# Designing a minibinder against a TauD/TfdA-like protein

The target is a TauD/TfdA-like domain-containing protein from Novosphingobium.

Target sequence: MKFRPLHCDFGVEVLDFDTRSGGTGAEISALRSAWEEHGLLLFRGGGALSPERQLEIAAWFGPPPPVDNTGKGDFVTVLHNDDAAGSVALPFHSDLTYTDHPIRGICLHAIALPQGPTSTTFVSGAAGWRSLTDDLKALVSGTTLRHKLDMFASGYDWPVFIAEHPTVLPHPRTGRPVLFVTEYHADRILELDEEQSRRVLDRLFAHLYAHSARYEHVWQLHDLLMIDNIALQHARTAQADPIAGERALQRVALAEATLDELVERARAQEQARAGA

Starting binder sequence: GIFSKLFKVFLKGGASASRYLIRILKKKKVKVKVKFDEDSDDPDYVKIKIKFEDEDGNVIDTLNLKLPKELVKKHPERFGDFKKRLKEIEEELK

A model of the two together, with the target as the first chain:
């Protein structure tokens, strides 16, 4: 099993590994280490995976969600191209950063692709932190970022999801600092006034999203990506016209923590409240 | 059209998403006009019309939003913030 760099700062293609039947203990250990180090794994050329096999592979990297959100016992969903947003680019984000428990990882498998190229673009908040200037590091160290999703047109209710995370987040698995700032969800750096927050955020985005910092993944059929949702952000390239064909990505999400870890966090939080 | 779809996607994000949207529309030389019809001539809805105009003032796309009046009354701060965001976008694109 060998690894080929996808980008100078992050991501590797996994070579000499059979996604259909592989998974010795040694292989799993090497894959976990590569994911922690590089934040993105690409498996290419292995053919179609059943939902069950994709879930098995994804589970090598973290726990499945505690509750199946389909109500059918399935932890695998399919993302289809949305014709309402067909040609529209989606800004850089990490999934569920507007919640207290952002997703640990996302496993995507291309099961249908349209005519013509379609891509997903990635950047690394971990690499972005390492290369950030000392003055910007000083400005954002110890600050808190508000992340927001506003579902203003979602019918019967007006849900607004807000979560606050360190602007510089210690990675939950490695402790390494991540510039945890995404253009889609970033609302405000709380310690700065509105104008200062805007200016600092604009400087952070110019740095994070520089052309040289981007890995544009041009999908090939049956590509399998294992994505570190904390270290990396992703942006959707504008999708082709629906007449050009279907794009379907089979998706497994990994929870930030196991059920046991969530129970321990709840117990510790209860103890902290009781001690106050 | 394309501009109304873009607008709906980016309005779901935080303040940074709105600023990114403004940059896209400025680069394409698109202006935005926002009209709030909070009038009671529709008993059930607050209506918001968003027009997208080219440099010559021609309307090239329109987004019409209907918000239930009961929802607006239930969430007056959210509606105020939403109006502020729309006014900011309109002003920045003048």
């Amino acid at each position: 099993m060998k690894f080929r760099p996808l980008h100078c700062d992050f991501g590797v293609e996994v070579l000499d590994f059979d996604t259909r039947s592989g998974g010795t203990g040694a292989e799993i250990s090497a894959l976990r280490s590569a994911w922690e180090e590089h934040g993105l794994l690409l498996f290419r050329g292995g053919g179609a995976l059943s939902p069950e096999r994709q879930l098995e592979i994804a589970a090598w990297f973290g726990p499945p969600p505690p509750v199946d959100n389909t109500g059918k016992g399935d932890f695998v969903t399919v993302l289809h191209n949305d014709d309402a947003a067909g040609s529209v680019a989606l800004p850089f984000h990490s999934d569920l950063t507007y919640t207290d428990h952002p997703i640990r990882g996302i496993c995507l498998h291309a099961i249908a692709l349209p005519q013509g190229p379609t891509s997903t673009t990635f950047v690394s908040g971990a690499a972005g932190w390492r290369s950030l200037t000392d003055d910007l590091k000083a400005l954002v160290s110890g600050t808190t970022l508000r992340h927001k999703l506003d579902m203003f047109a979602s019918g019967y209710d007006w849900p607004v999801f807000i979560a606050e995370h360190p602007t510089v987040l210690p990675h939950p698995r490695t402790g390494r600092p991540v510039l945890f700032v995404t253009e889609y969800h970033a609302d405000r750096i709380l310690e700065l006034d509105e104008e200062q927050s805007r200016r600092v955020l604009d400087r952070l985005f110019a740095h994070l999203y520089a052309h040289s910092a981007r890995y544009e993944h041009v999908w090939q059929l049956h590509d399998l990506l294992m994505i570190d949702n904390i270290a990396l952000q992703h942006a959707r390239t504008a999708q082709a016209d629906p007449i050009a064909g279907e794009r379907a990505l089979q998706r497994v999400a990994l929870a930030e923590a196991t059920l046991d870890e969530l129970v321990e966090r709840a117990r510790a939080q209860e103890q902290a409240r009781a001690g106050a | 059209g394309i501009f109304s779809k873009l607008f709906k996607v980016f309005l779901k994000g935080g303040a940074s998403a709105s600023r990114y949207l403004i940059r896209i529309l400025k680069k394409k030389k698109v202006k935005v006009k926002v009209k709030f019809d909070e009038d009671s001539d529709d008993p059930d809805y607050v209506k918001i019309k968003i027009k997208f105009e080219d440099e010559d003032g021609n309307v090239i796309d329109t987004l019409n939003l209907k918000l239930p009046k009961e929802l607006v009354k239930k969430h007056p701060e959210r509606f105020g913030d939403f109006k502020k965001r729309l006014k900011e976008i309109e002003e920045e694109l003048k």

All structures and binding outcomes here come from computed predictions of the interface, not from measurement.

## 1. R19Y

What happens when R19Y puts a tyrosine into the binder's second helix?

Predicted binding is far weaker. In the starting design, binder R19 lies against target R198 and forms a salt bridge with target D202, both in a helix. Tyrosine has neither the charge nor the flexible reach of arginine, which may explain the loss, although the variant cannot be placed reliably enough to show new contacts. The starting sequence remains the working design.

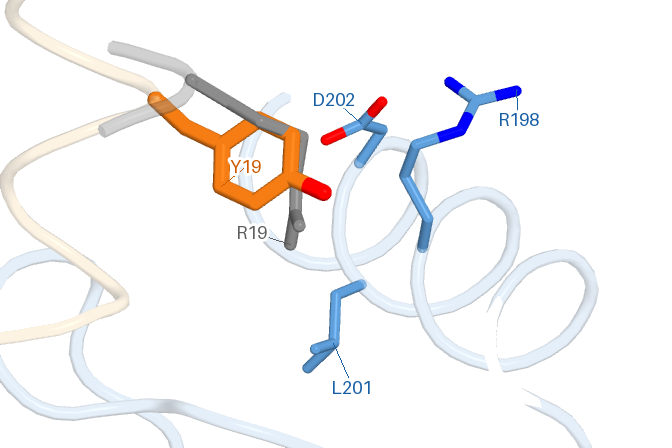
R19Y is laid onto the earlier pose, with the old side chain gray, the new one orange and target R198, L201 and D202 blue. Throughout, dashed lines are the polar contacts of just the one model drawn; the text counts only contacts that most of the models share.

## 2. L11Q

How does the binder fare with L11Q, a polar replacement in its first helix?

It ranks far worse, and the replacement is dropped. Binder L11 only grazes target D150 and F152, and the glutamine variant has no dependable bound structure. Such light contacts do not explain so large a loss. Leucine might instead help support the binder's own fold.

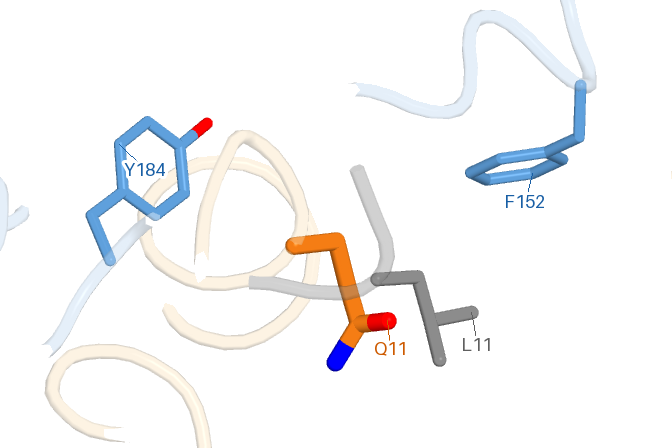
L11Q is overlaid on the earlier pose beside target F152 and Y184.

## 3. K5F

Does K5F, which trades a charge for an aromatic ring in the first helix, alter the prediction?

Computed binding goes down sharply, so the lysine stays. Binder K5 rests against target A84, while the position of F5 is uncertain because the complex is no longer confidently modelled. A rigid, nonpolar ring may fit poorly where lysine can bend its charged tip toward water.

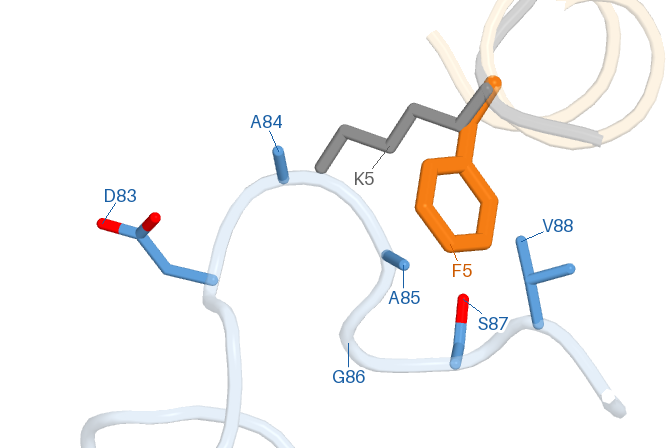
K5F is superimposed on the earlier pose along the target stretch from D83 to V88.

## 4. L6Y/R23W

What follows when L6Y/R23W adds an aromatic side chain to each of the first two helices?

The modelled interface deteriorates severely, and neither replacement is kept. Binder L6 makes a nonpolar contact with target V88, and binder R23 forms a salt bridge with target E183. Tyrosine could crowd the first site, and tryptophan cannot supply the charge at the second. With no trustworthy placement of the variant and both changes made together, the loss cannot be assigned to either.

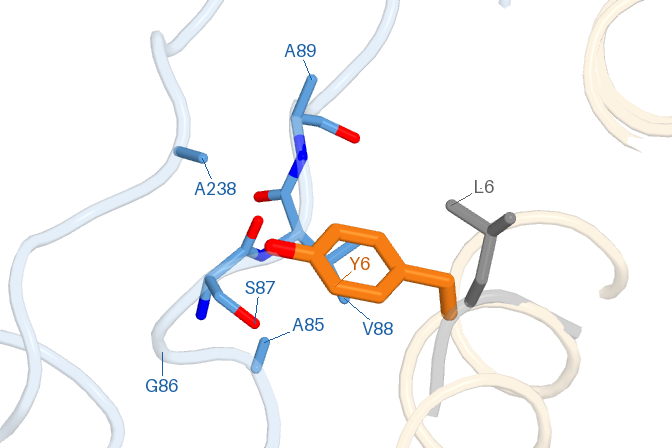
L6Y is laid onto the earlier pose near target V88, A89 and A238.

## 5. F79Y

What is the effect of F79Y, which adds a hydroxyl to a ring in the binder's fourth helix?

The variant is predicted to bind better and becomes the working design. Binder F79 lay against target W158, whereas Y79 meets target F152. Elsewhere, binder K74 gains a salt bridge with target D157, and binder L67 loses contact with target W158. Tyrosine preserves aromatic packing while adding a polar edge, which may favor a different seating of this part of the binder.

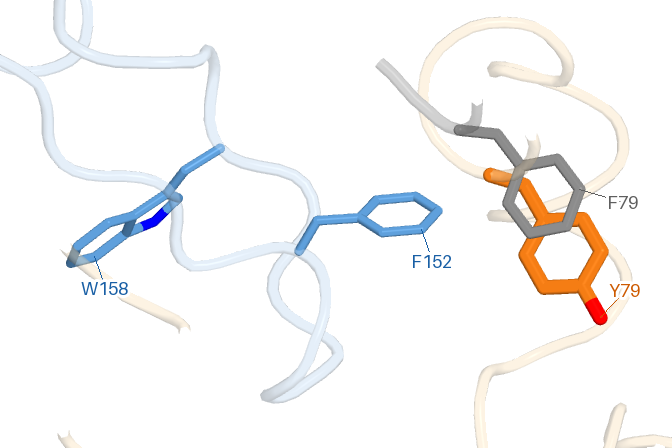
F79Y is shown with target F152 and W158.

## 6. L11F

How does L11F, a larger nonpolar replacement in the first helix, compare with the working design?

It ranks worse, so leucine is retained. Binder L11 now only brushes target D150 and A153, while F11 settles against target F152. Binder R78 also gains a salt bridge with target E270, but binder R23 loses its bridge to target E183. The ring may make its local contact at the expense of the fit elsewhere. Together with L11Q, this suggests that both the shape and the nonpolar character of leucine matter.

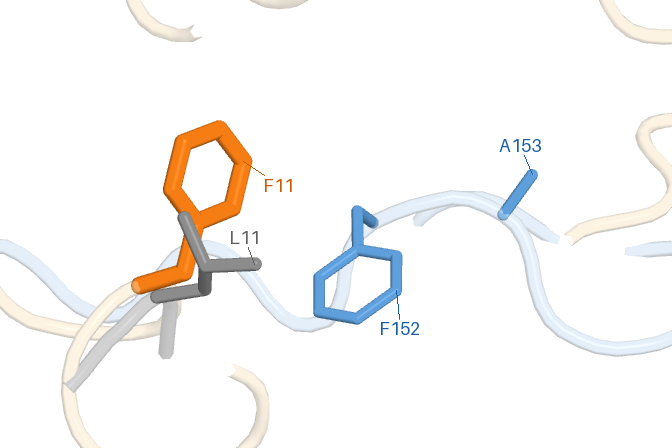
L11F appears beside target F152 and A153.

## 7. A15F

What does A15F do at the beginning of the binder's second helix?

Predicted binding is weaker, and alanine stays. Binder A15 touches target D187 and hydrogen-bonds to it through the backbone. F15 keeps these interactions and also reaches target R198. However, binder R19 now sits close to the like charge of target R198, and the salt bridge from binder R23 to target E183 disappears. The added bulk plausibly nudges the helix into a poorer arrangement of charges.

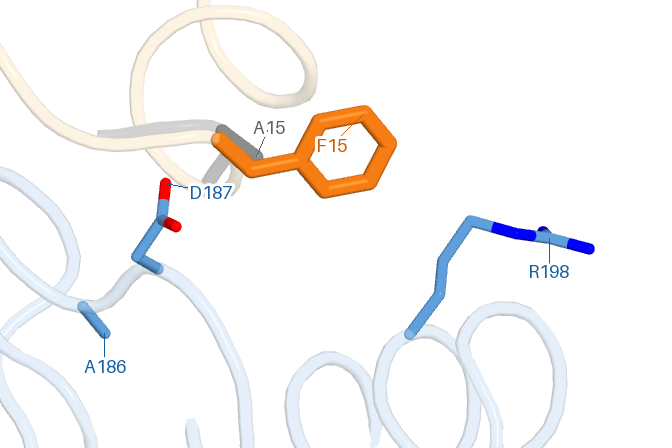
A15F is shown among target A186, D187 and R198.

## 8. R78H

Does the ranking move when R78H places a histidine in the fourth helix?

It stays about the same, and the working design keeps arginine. Binder R78 forms a salt bridge with target D150, hydrogen-bonds to the backbone of target W158, and lies against target F152 and V160. The shorter, mostly neutral histidine retains only the packing. Binder H75 also loses its hydrogen bond to target D157, while binder R85 picks up a salt bridge with target D150, which may offset the losses.

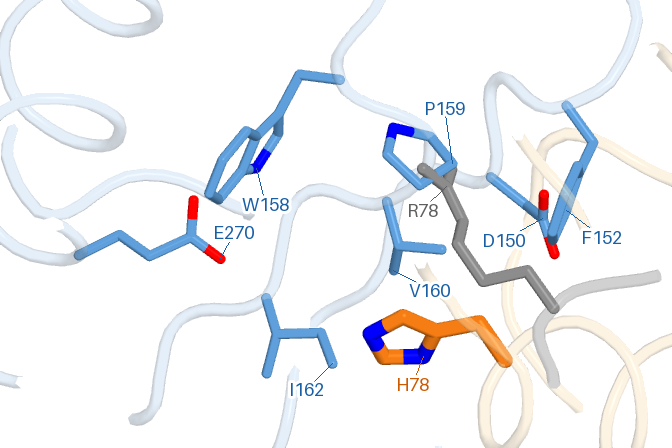
R78H is drawn with target residues including D150, F152, W158 and V160.

## 9. I2Y/V9Q

How does the binder respond to I2Y/V9Q, a pair of replacements in its first helix?

The modelled interface improves, and both are carried forward. Binder I2 had no consistent target contact, but Y2 reaches target V88. Binder V9 touched target V88 and Y184. Q9 instead lies along target L90, keeps the backbone hydrogen bond to target Y184 and adds a side-chain hydrogen bond to it. Binder L11 also gains contact with target A153.

Tyrosine's reach and glutamine's polar tip both seem suited to these target loops, but neither replacement is tested alone, so neither can take the credit.

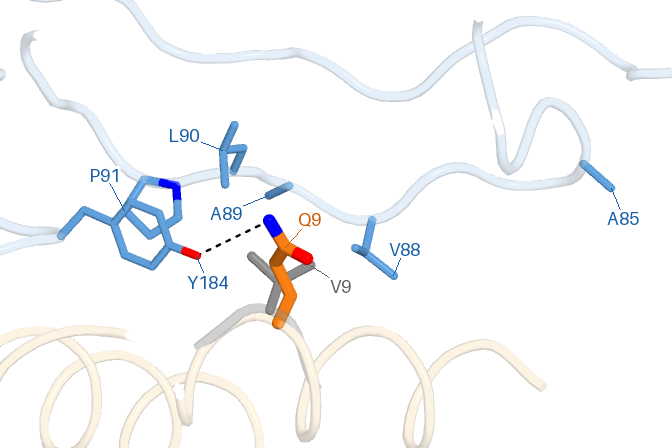
V9Q is shown with target residues including V88, L90 and Y184.

## 10. R19M

What happens with R19M, which puts a flexible, uncharged side chain in the second helix?

Computed binding goes down steeply, and arginine is kept. In the working design, binder R19 rests against target R198, and the methionine variant yields no reliable complex. Both tyrosine and methionine fare badly here, suggesting a need for arginine's long, charged side chain. The salt bridge to target D202 is not evident in this working design, however, so its loss cannot be assumed to explain the result.

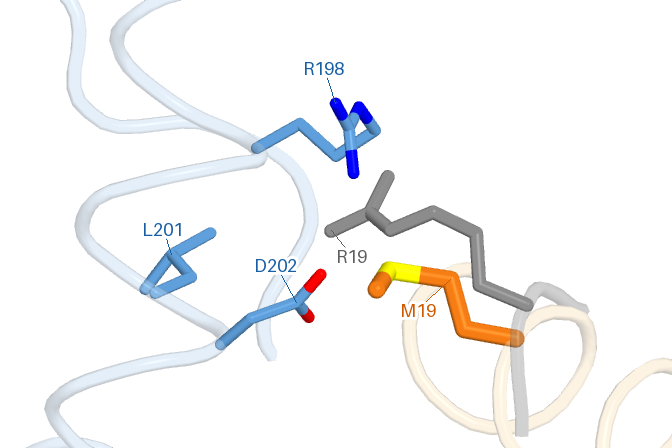
R19M is overlaid on the earlier pose near target R198, L201 and D202.

## 11. F10K/Y20R

What comes of F10K/Y20R, which exchanges rings for positive charges in the first and second helices?

This variant is predicted to bind far worse and is set aside. Binder F10 and Y20 both press against target P91, and Y20 also contacts target E183. Aromatic faces pair well with a proline ring, and flexible, charged side chains probably cannot provide the same cover. That remains an inference, since the variant's binding arrangement is unresolved and the replacements are not tested separately.

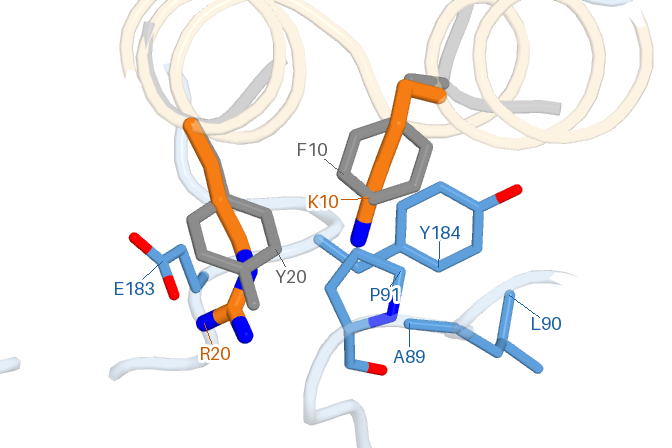
F10K/Y20R is superimposed on the earlier pose around target P91, E183 and Y184.

## 12. Y79W

How does Y79W, a larger aromatic side chain in the fourth helix, rank?

Predicted binding is essentially unchanged, so tyrosine remains. Binder Y79 and W79 each lie against target F152, and no contacts change elsewhere. The site appears to have room for either ring. Both carry a polar group that the original phenylalanine lacks, although neither shows a hydrogen bond to the target.

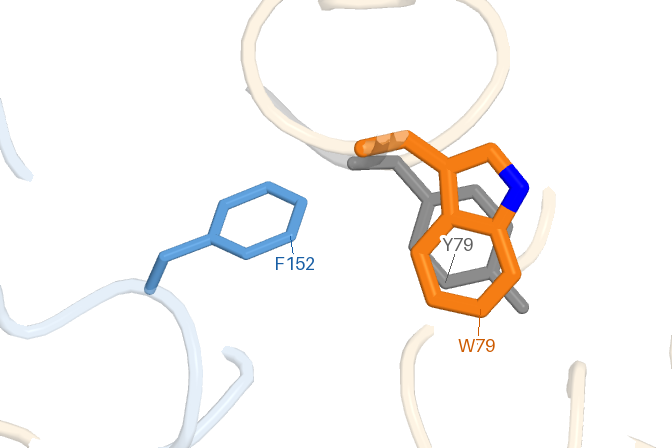
Y79W appears next to target F152.

## 13. A15L/F82W

What results when A15L/F82W enlarges side chains in the second and fourth helices?

The variant ranks worse and is not adopted. Binder W82 touches target F152 and A153, just as F82 did. Binder L15 keeps alanine's contacts with target D187 but loses the backbone hydrogen bond with target A186. Binder L11 parts from target A153, binder R19 approaches the like charge of target R198, and binder R23 loses its salt bridge with target E183.

These charge changes echo A15F and make bulk at binder position 15 a reasonable suspect, though a contribution from F82W cannot be excluded.

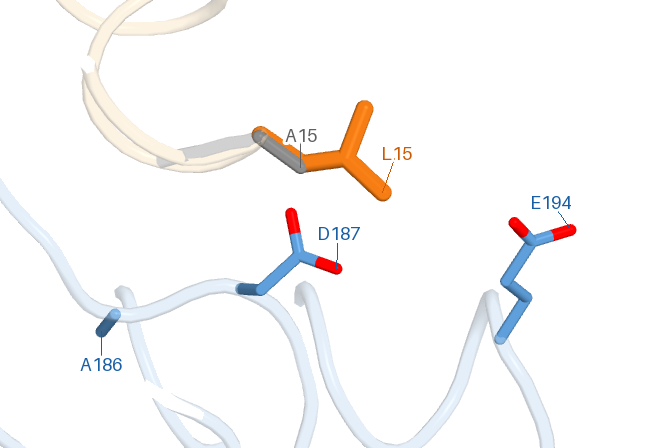
A15L is shown with target A186, D187 and E194.

## 14. R78N

What does R78N, a short, neutral amide in the fourth helix, do to the prediction?

Computed binding goes up, and the variant becomes the working design. Binder N78 stays against target F152 and V160 but gives up arginine's salt bridge with target D150 and its hydrogen bond to the backbone of target W158. Nearby, binder L65 gains contact with target A153 as binder L67 loses it, and binder L71 and H75 both reach target P159. The salt bridge from binder K74 to target D157 is lost.

The small side chain may let this region settle more snugly. Histidine made little difference in an earlier working design, so simply removing arginine may not be enough, and asparagine's particular size or polarity could matter.

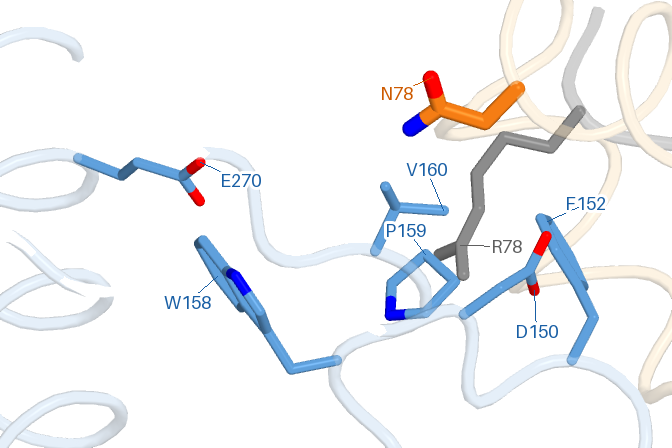
R78N is drawn with target residues including D150, F152, P159 and V160.

## The resulting design

The best design carries I2Y/V9Q/R78N/F79Y. It ranks far better than the starting binder, and its interface is predicted with confidence.

Final binder sequence: GYFSKLFKQFLKGGASASRYLIRILKKKKVKVKVKFDEDSDDPDYVKIKIKFEDEDGNVIDTLNLKLPKELVKKHPENYGDFKKRLKEIEEELK

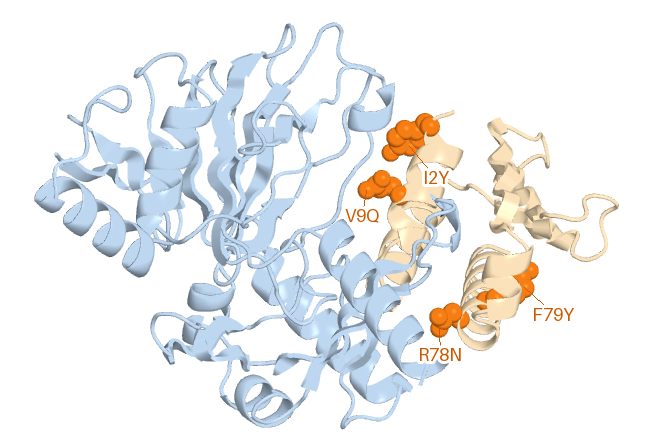
The whole final complex is shown with the target pale blue, the binder pale orange and the side chains that differ from the start as orange spheres.

## What this target wants from a binder

The predictions favor a close backbone fit against the target loop from E183 to A186, where binder G14, S16 and A17 make main-chain hydrogen bonds. Small alanine is preferred at neighboring binder position 15. Further along that helix, the final model pairs binder R19 with target D202 and binder R23 with target E183.

Along the target loop from V88 to P91, the favored binder offers aromatic or nonpolar side chains at Y2, L6, F10 and Y20, with Q9 adding a hydrogen bond to target Y184. Evidence for these positions comes from paired replacements. Around target F152, A153 and V160, the predictions favor tyrosine or tryptophan at binder position 79 and compact asparagine at 78, accompanied by binder F82 and nearby leucines.

The binder changes to avoid, according to the predictions, are bulk at position 15, uncharged replacements for R19, phenylalanine at 5, glutamine or phenylalanine at 11, and charges in place of the rings at 10 and 20 together. Added packing also looks like a poor trade when it costs the salt bridge between binder R23 and target E183.